The target was an acylphosphatase from an unclassified Acinetobacter: MRYLKLTIQGLVQGVGFRRWFMEQALKLHLTGYVKNMDNGDVEAIIVGTYQDVNDMIKLAMAGPHNSKVKQIFYEDLIDIKERDFDNFQIRQ

The starting design was a 91-residue minibinder: NRLKEKFLERIDEAIEYLEGQEGVPESTIDQLRDIREQVENGEATPEEDNTFKFPYEIELDGEEFFGDVILRYNEEDDDVSIAKKVIRPRR

Computed backbone of the complex, before any changes:
């Protein structure tokens, strides 16, 4: 399983991004979370197969209606232990 | 030097990690090997704040996106991070 941290930048808060993100992640069988950051970014952790996490990055670059994603940073989290995430959550 | 060794160790960890993952294209791993060689040989020099940036094209589901691979030494953690930046493609 591949663990990714995403930092999603652009017009991504106040546009239904987190709920949309969670819905896509569940369809791709991903676990982790998505949350708004104080600086206007959206942060996510996604855990899944190599292909599924790449699919999620591609979906996130497009985003939901009314969003405008400028760029995404992602990082493989090598030190994450199994079972850190057993569902997908919107975090505050 | 010690800083260079830190970068090389982190790149090796990333390669080993991806080699342990199912479905990772060899080309993805080869990109890290190329980066490792450039760092090891001194062909790449870090920007300010101990950061390397390498231009990178990423294929996601048959489409190509522009991006960078970014390696950064974090003094606070005495650790190197490897991140990838993907930008929205131009039309």
């Amino acid at each position: 399983m591949r663990y990714l941290k995403l930092t999603i930048q652009g017009l991504v808060q106040g546009v239904g991004f987190r709920r949309w993100f969670m819905e896509q992640a569940l369809k791709l069988h991903l676990t982790g979370y998505v949350k708004n950051m104080d600086n206007g970014d959206v942060e996510a952790i996604i855990v899944g197969t190599y292909q599924d996490v790449n699919d999620m990055i591609k979906l996130a670059m497009a985003g939901p209606h009314n969003s405008k994603v400028k760029q995404i940073f992602y990082e493989d989290l090598i030190d994450i232990k199994e079972r850190d995430f057993d569902n997908f959550q919107i975090r505050q | 030097n010690r800083l260079k060794e830190k970068f090389l160790e982190r790149i090796d960890e990333a390669i080993e990690y991806l080699e342990g993952q199912e479905g990772v294209p060899e080309s993805t791993i080869d990109q890290l090997r190329d980066i490792r060689e450039q760092v090891e040989n001194g062909e790449a020099t870090p920007e300010e704040d101990n950061t390397f940036k390498f231009p990178y094209e990423i294929e996601l589901d048959g489409e190509e996106f522009f991006g960078d691979v970014i390696l950064r030494y974090n003094e606070e953690d005495d650790d190197v991070s490897i991140a990838k930046k993907v930008i929205r493609p131009r039309r």

The site comprised a target helix bearing Y50, N54, I57, K58 and M61, and a neighbouring strand running from Q71 to D76, with I78 just beyond. The binder's fourth strand paired with that strand, while its first two strands lay against the helix. All structures and binding effects here were computed, not measured. Each step made substitutions in the best binder so far, called the reference.

The first step combined L18Y and R88K. Binder L18, in the first helix, had no steady contact, and loop residue R88 grazed target M61. This variant's predicted binding was stronger than the starting design's, and it became the reference. Y18 lay against target Y50 and D76 and hydrogen-bonded to D76, while binder R10 gained a salt bridge to target D79. K88 still only grazed M61, so the tyrosine's longer reach and hydroxyl were the likelier cause.

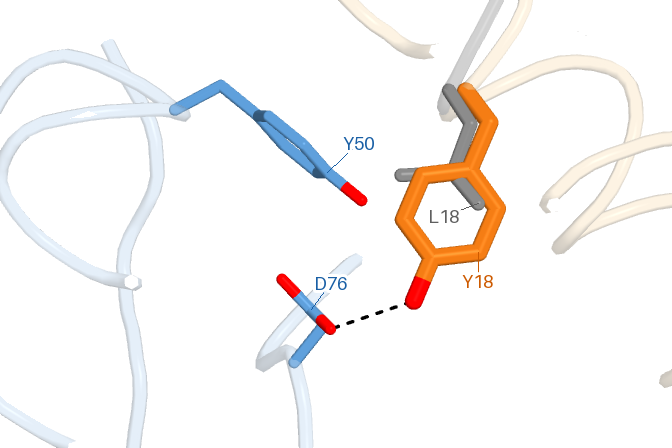
L18Y beside target Y50 and D76, with the old side chain gray, the new one orange and target residues blue. These views use one predicted model apiece and draw its polar contacts as dashes; some don't hold up in repeat predictions, and the text doesn't count them.

Next came K85I and V86F in the fourth strand. K85 rested on target Q71 and F73; V86 touched target M61 and Y74 and shared a backbone hydrogen bond with I72. With these substitutions, modelled binding appeared greatly diminished. Both positions kept their partners, but binder L60 lost target I57. Perhaps the phenyl ring was too bulky between the target's helix and strand, though the two substitutions were not separated.

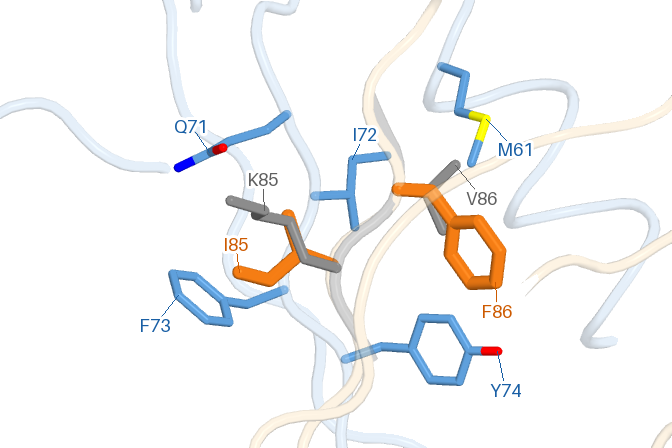
V86F and K85I with target M61, Q71, I72, F73 and Y74.

The third step made E22L, L60I and E63Q. Binder E22 skimmed target Y50, L60 lay against target N54 and I57, and E63 formed a salt bridge with target K58. The resulting binder was expected to bind far less tightly. Q63 still touched K58 but without the charge pairing, I60 kept its partners and added K58, and L22 remained peripheral. These modest shifts did not readily explain so large a loss.

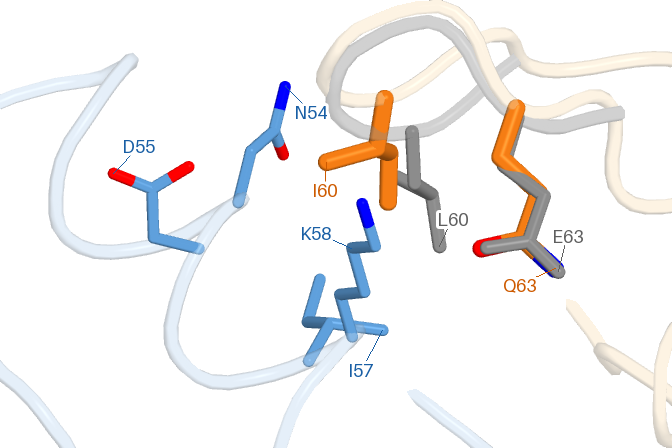
L60I and E63Q with target N54, D55, I57 and K58.

P25K, D61Y and I82V followed. Binder P25 sat against target Y50, and I82 brushed target E75. Binder D61, although near the like-charged target D55, made a salt bridge and a backbone hydrogen bond with target K58. The trio sharply reduced predicted binding. K25 had no steady partner, Y61 turned to hydrogen-bond with target Q51 and D55, V82 remained marginal, and binder R10 lost its salt bridge. The new polar contacts apparently could not replace the hold on K58 and Y50.

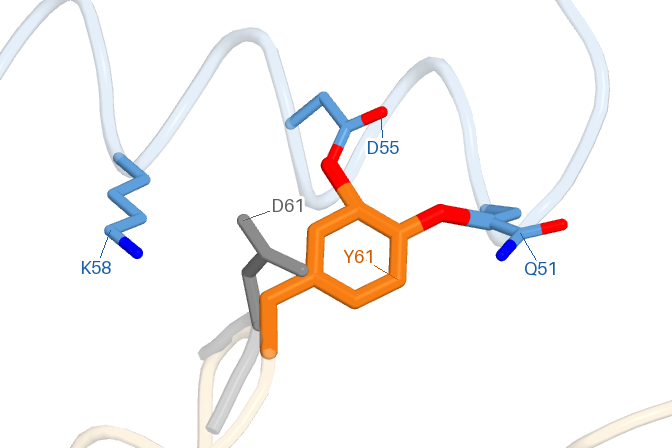
D61Y with target Q51, D55 and K58.

The fifth step made K84I and V86L. Binder K84 touched target Y74 and paired with its backbone, while V86 lay between target M61 and Y74. Computed binding was stronger than that of the reference, which this variant replaced. Both positions kept their contacts. Binder K85 slipped off target Q71, but K88 gained hydrogen bonds to the backbones of target M61 and K70. Isoleucine favors strands and leucine may have filled the nonpolar space better, so either could have helped extend the pairing.

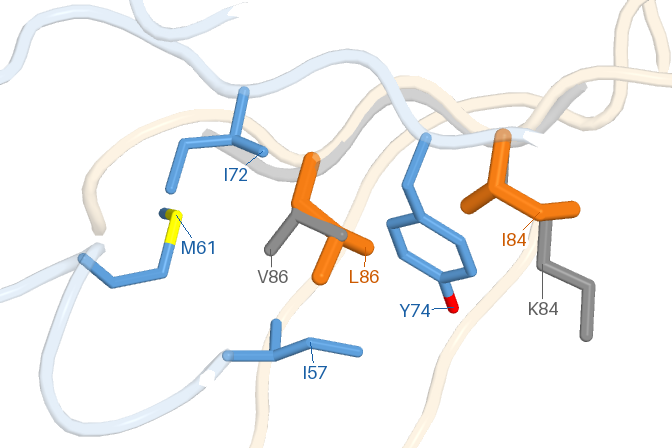
V86L and K84I with target I57, M61, I72 and Y74.

Then came Q21V, L86F and K88L. Binder Q21 skirted target M1, R2 and Y50, L86 contacted target M61, Y74 and the I72 backbone, and K88 held its two hydrogen bonds. Predicted binding appeared much diminished. V21 stayed marginal, F86 retained only Y74, and L88 touched M61 without either hydrogen bond. Binder L60 and D61 also lost contacts with the target helix. This second setback involving F86 suggested that the ring pushed the surfaces apart.

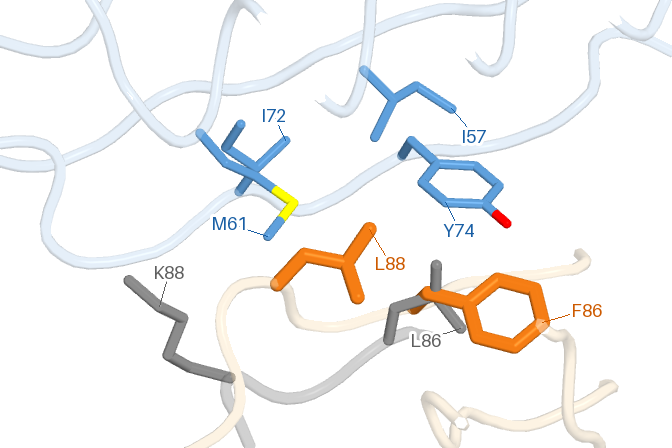
L86F and K88L with target I57, M61, I72 and Y74, the old binder laid onto the new pose.

The seventh step paired E63N with A83V. Binder E63 was salt-bridged to target K58, and A83 hardly reached target Y74 and E75. This design was expected to bind about as tightly as the reference, which was retained. N63 still touched K58, and V83 met target F73 and E75. Either the salt bridge mattered little or the valine made up for it.

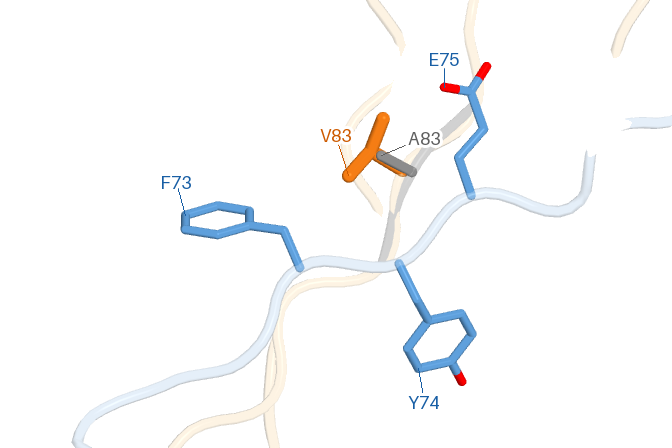
A83V with target F73, Y74 and E75.

I84V and K88R came next, where binder I84 paired with target Y74 and K88 bonded to the backbones of target M61 and K70. They left modelled binding essentially unaltered and were not kept. All those contacts survived, as one might expect when a branched strand residue and a long basic one are each replaced in kind.

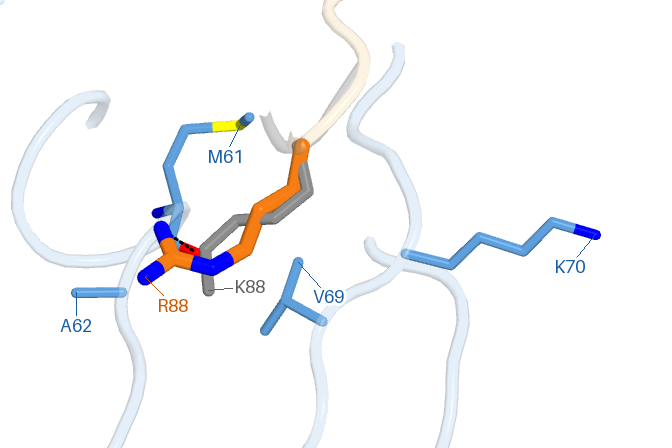
K88R with target M61, A62, V69 and K70.

The ninth step made Y18R and K85V. Binder Y18 touched target Y50 and hydrogen-bonded to D76, and K85 lay on target F73. Predicted binding was on par with the reference, which stood. R18 gave up Y50 and formed a salt bridge with D76, though close to the positive target R2, while V85 touched target Q71 and F73. Position 18 seemed able to engage D76 in either way, and position 85 seemed not to need a charge.

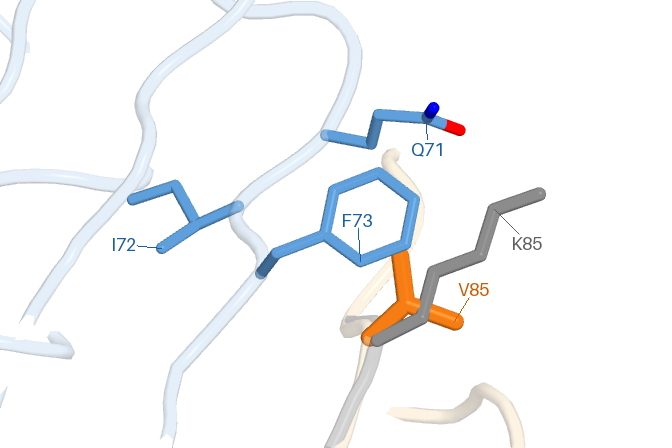
K85V with target Q71, I72 and F73.

L60E, E63D and I82K were then tried together. Binder L60 touched target N54, I57 and K58, E63 paired with K58, and I82 brushed target E75. Computed binding appeared severely diminished. Neither E60 nor D63 held a steady contact, binder D61 loosened from K58, and K82 stayed peripheral. New hydrogen bonds to target R2 and Y50 did not compensate. A carboxylate at 60 was probably a poor match for the nonpolar I57.

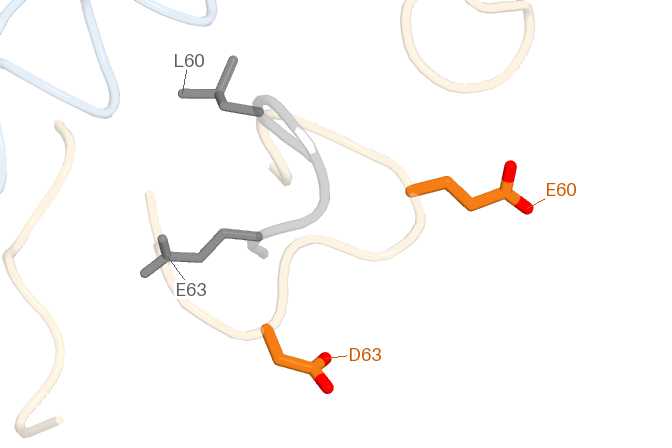
L60E and E63D, with the old binder laid onto the new pose and no target residue near enough to draw.

The eleventh step combined L60I, at the leucine covering target N54, I57 and K58, with I82L, on the fringe near target E75. The variant was predicted to bind about as tightly as the reference and was set aside. I60 kept all three partners, though not the backbone hydrogen bond to K58, and L82 stayed marginal. Binder E63 lost its salt bridge. Thus neither isoleucine at 60 nor loss of that bridge was necessarily costly, leaving the third step unexplained.

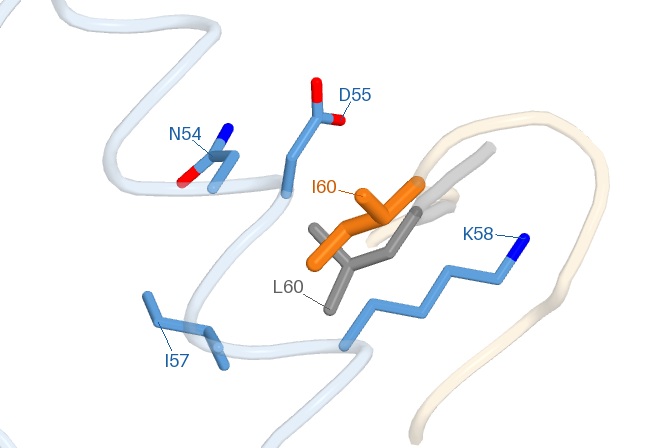
L60I with target N54, D55, I57 and K58.

I58V, I70V and K88A each shortened a side chain. Binder I58 grazed target N54 and Y74, I70 touched target F73, and K88 bonded to target M61 and K70. The substitutions did not appreciably alter predicted binding, so the reference stayed. Neither valine held a steady contact. A88 lost M61 but touched target V69 and K70 and kept the backbone bond to K70, suggesting that the main chain mattered most here.

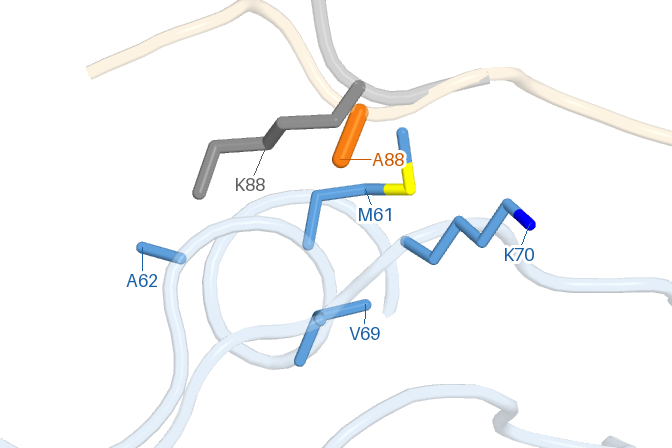
K88A with target M61, A62, V69 and K70.

The thirteenth step made E13A, I82L and I87D, all at the margins. Binder E13 was near target I78, I82 near E75, and I87 near M61, K70 and Q71. Modelled binding was stronger, and this became the reference. The new residues remained just as marginal, but binder R10 gained contact with target I78 and K88 with target K70. An aspartate near K70 might have been electrostatically favorable, but the direct contacts did not explain the gain.

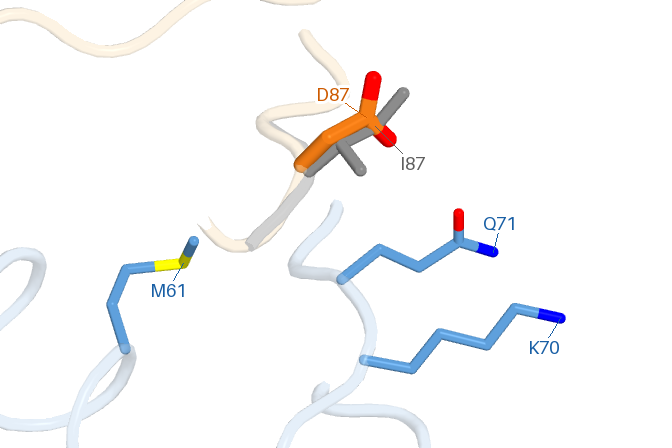
I87D with target M61, K70 and Q71.

Y18Q and L86E followed, replacing the binder's tyrosine against target Y50 and D76 and its leucine against target M61 and Y74. Predicted binding appeared drastically diminished. The complex could not be placed reliably, so no new contacts could be read. Burying a charge at 86 was a plausible cause, though losing the tyrosine may have contributed.

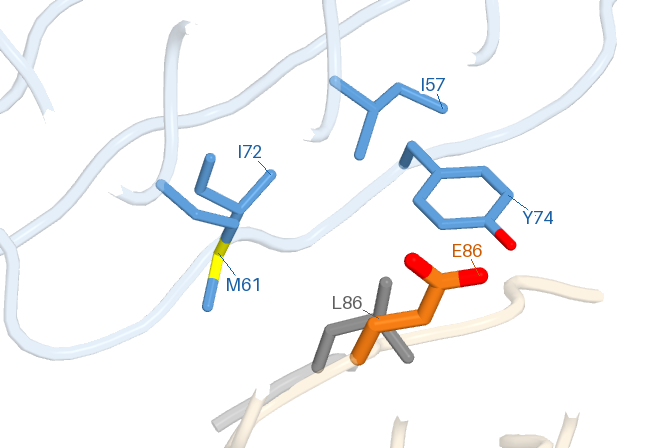
L86E with target I57, M61, I72 and Y74, the variant laid onto the earlier design's pose.

The fifteenth step made F65R and A83L. Binder F65, in the second strand, covered target K58 and M61, while A83 grazed target Y74. This binder was expected to bind less tightly. L83 reached target E75, but R65 scarcely met the phenylalanine's partners, and binder L60 and D61 lost part of their hold on the helix. Arginine probably suited neither the nonpolar methionine nor the positive lysine.

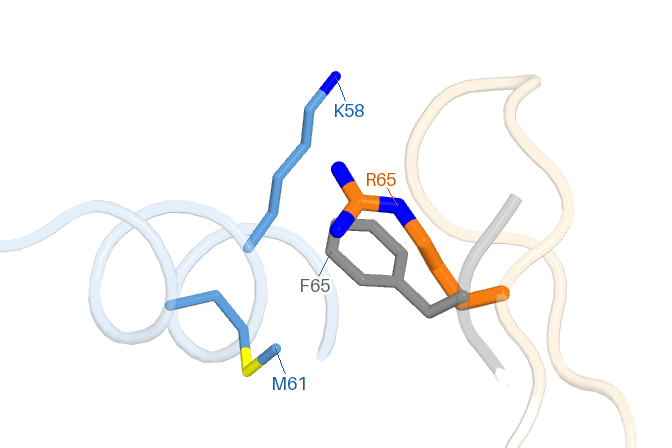
F65R with target K58 and M61.

Next were A13L, at the alanine just reaching target I78, and L60D, at the leucine on target N54, I57 and K58. They greatly reduced computed binding. L13 met I78 while binder R10 lost it. D60 gained a hydrogen bond to target Q51 and a salt bridge to K58, but left I57 and sat near the negative target D55, and binder D61 loosened from K58. As with glutamate, an acid seemed a poor replacement for hydrophobic contact here.

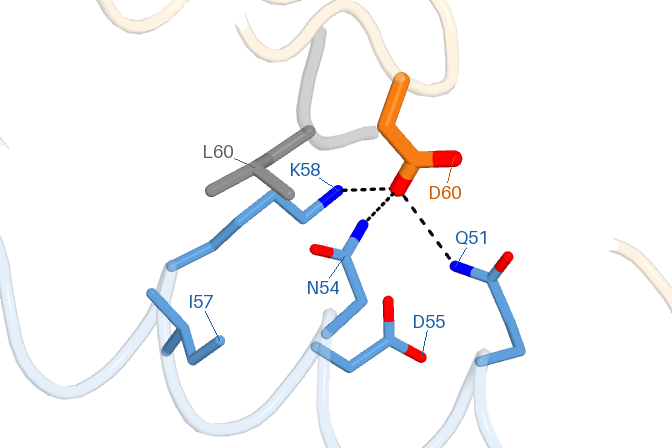
L60D with target Q51, N54, D55, I57 and K58.

The seventeenth step paired E19Q, at a binder position with no steady partner, with I70V, at the isoleucine on target F73. Predicted binding was on par with the reference, which was kept. Q19 also found no partner, and V70 only skimmed F73, again implying that this contact contributed little.

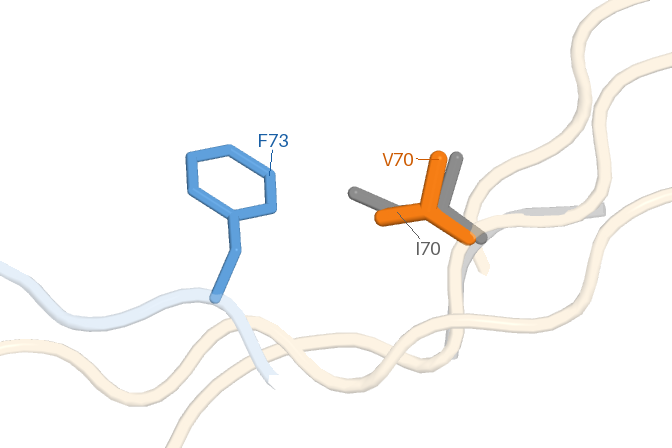
I70V with target F73.

G23R and V24N changed a binder loop in which G23 grazed target Y50 and V24 rested against it. Modelled binding appeared largely unaffected, and neither was carried forward. N24 lost Y50, while R23 hydrogen-bonded to target Q51 and binder Y17 to target D76, so the gains may have offset the loss.

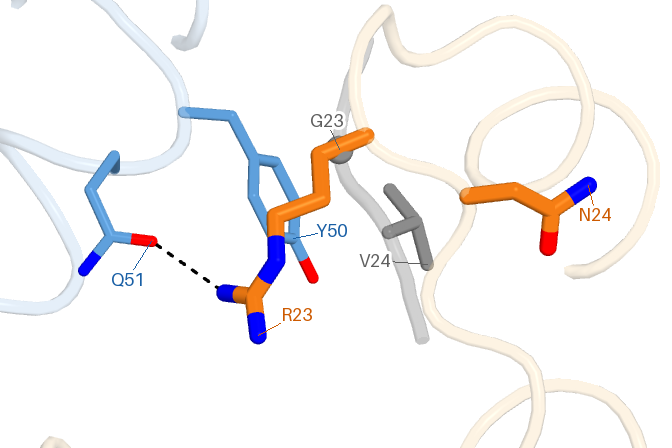
G23R and V24N with target Y50 and Q51.

The best design overall came from the thirteenth step and carried E13A, L18Y, I82L, K84I, V86L, I87D and R88K. It was predicted to bind far better than the start, with a confidently modelled interface.

Its sequence was: NRLKEKFLERIDAAIEYYEGQEGVPESTIDQLRDIREQVENGEATPEEDNTFKFPYEIELDGEEFFGDVILRYNEEDDDVSLAIKLDKPRR

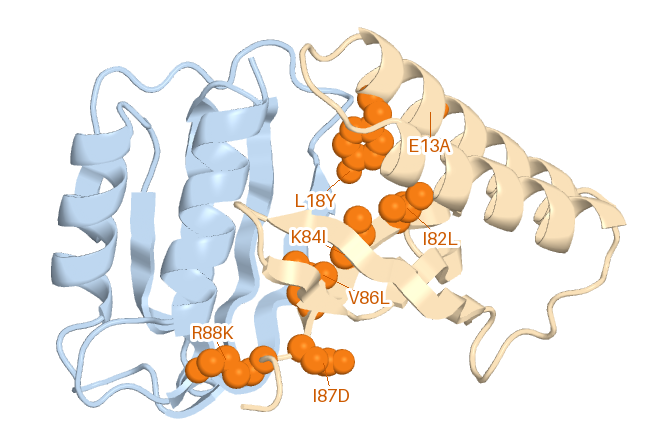
The final complex, with the target pale blue, the binder pale orange and side chains differing from the start as orange spheres.

Taken together, the predictions favored a binder strand paired with the backbones of target K70, I72 and Y74, with hydrophobic side chains covering the adjacent helix. On the binder, that meant isoleucine or valine at 84, leucine at 86 against target M61 and Y74, leucine or isoleucine at 60 against target I57, and phenylalanine at 65 over target K58 and M61. They also favored keeping binder D61 paired with target K58, and a tyrosine or arginine at 18 to reach target D76. Binder positions 70, 85 and 88 accepted some variation, and the salt bridge from E63 seemed dispensable.

The predictions argued against acids at binder position 60, phenylalanine or glutamate at 86, and arginine at 65, although each was tested only alongside other substitutions. New polar contacts at the rim did not rescue designs that had lost their hold on the target helix.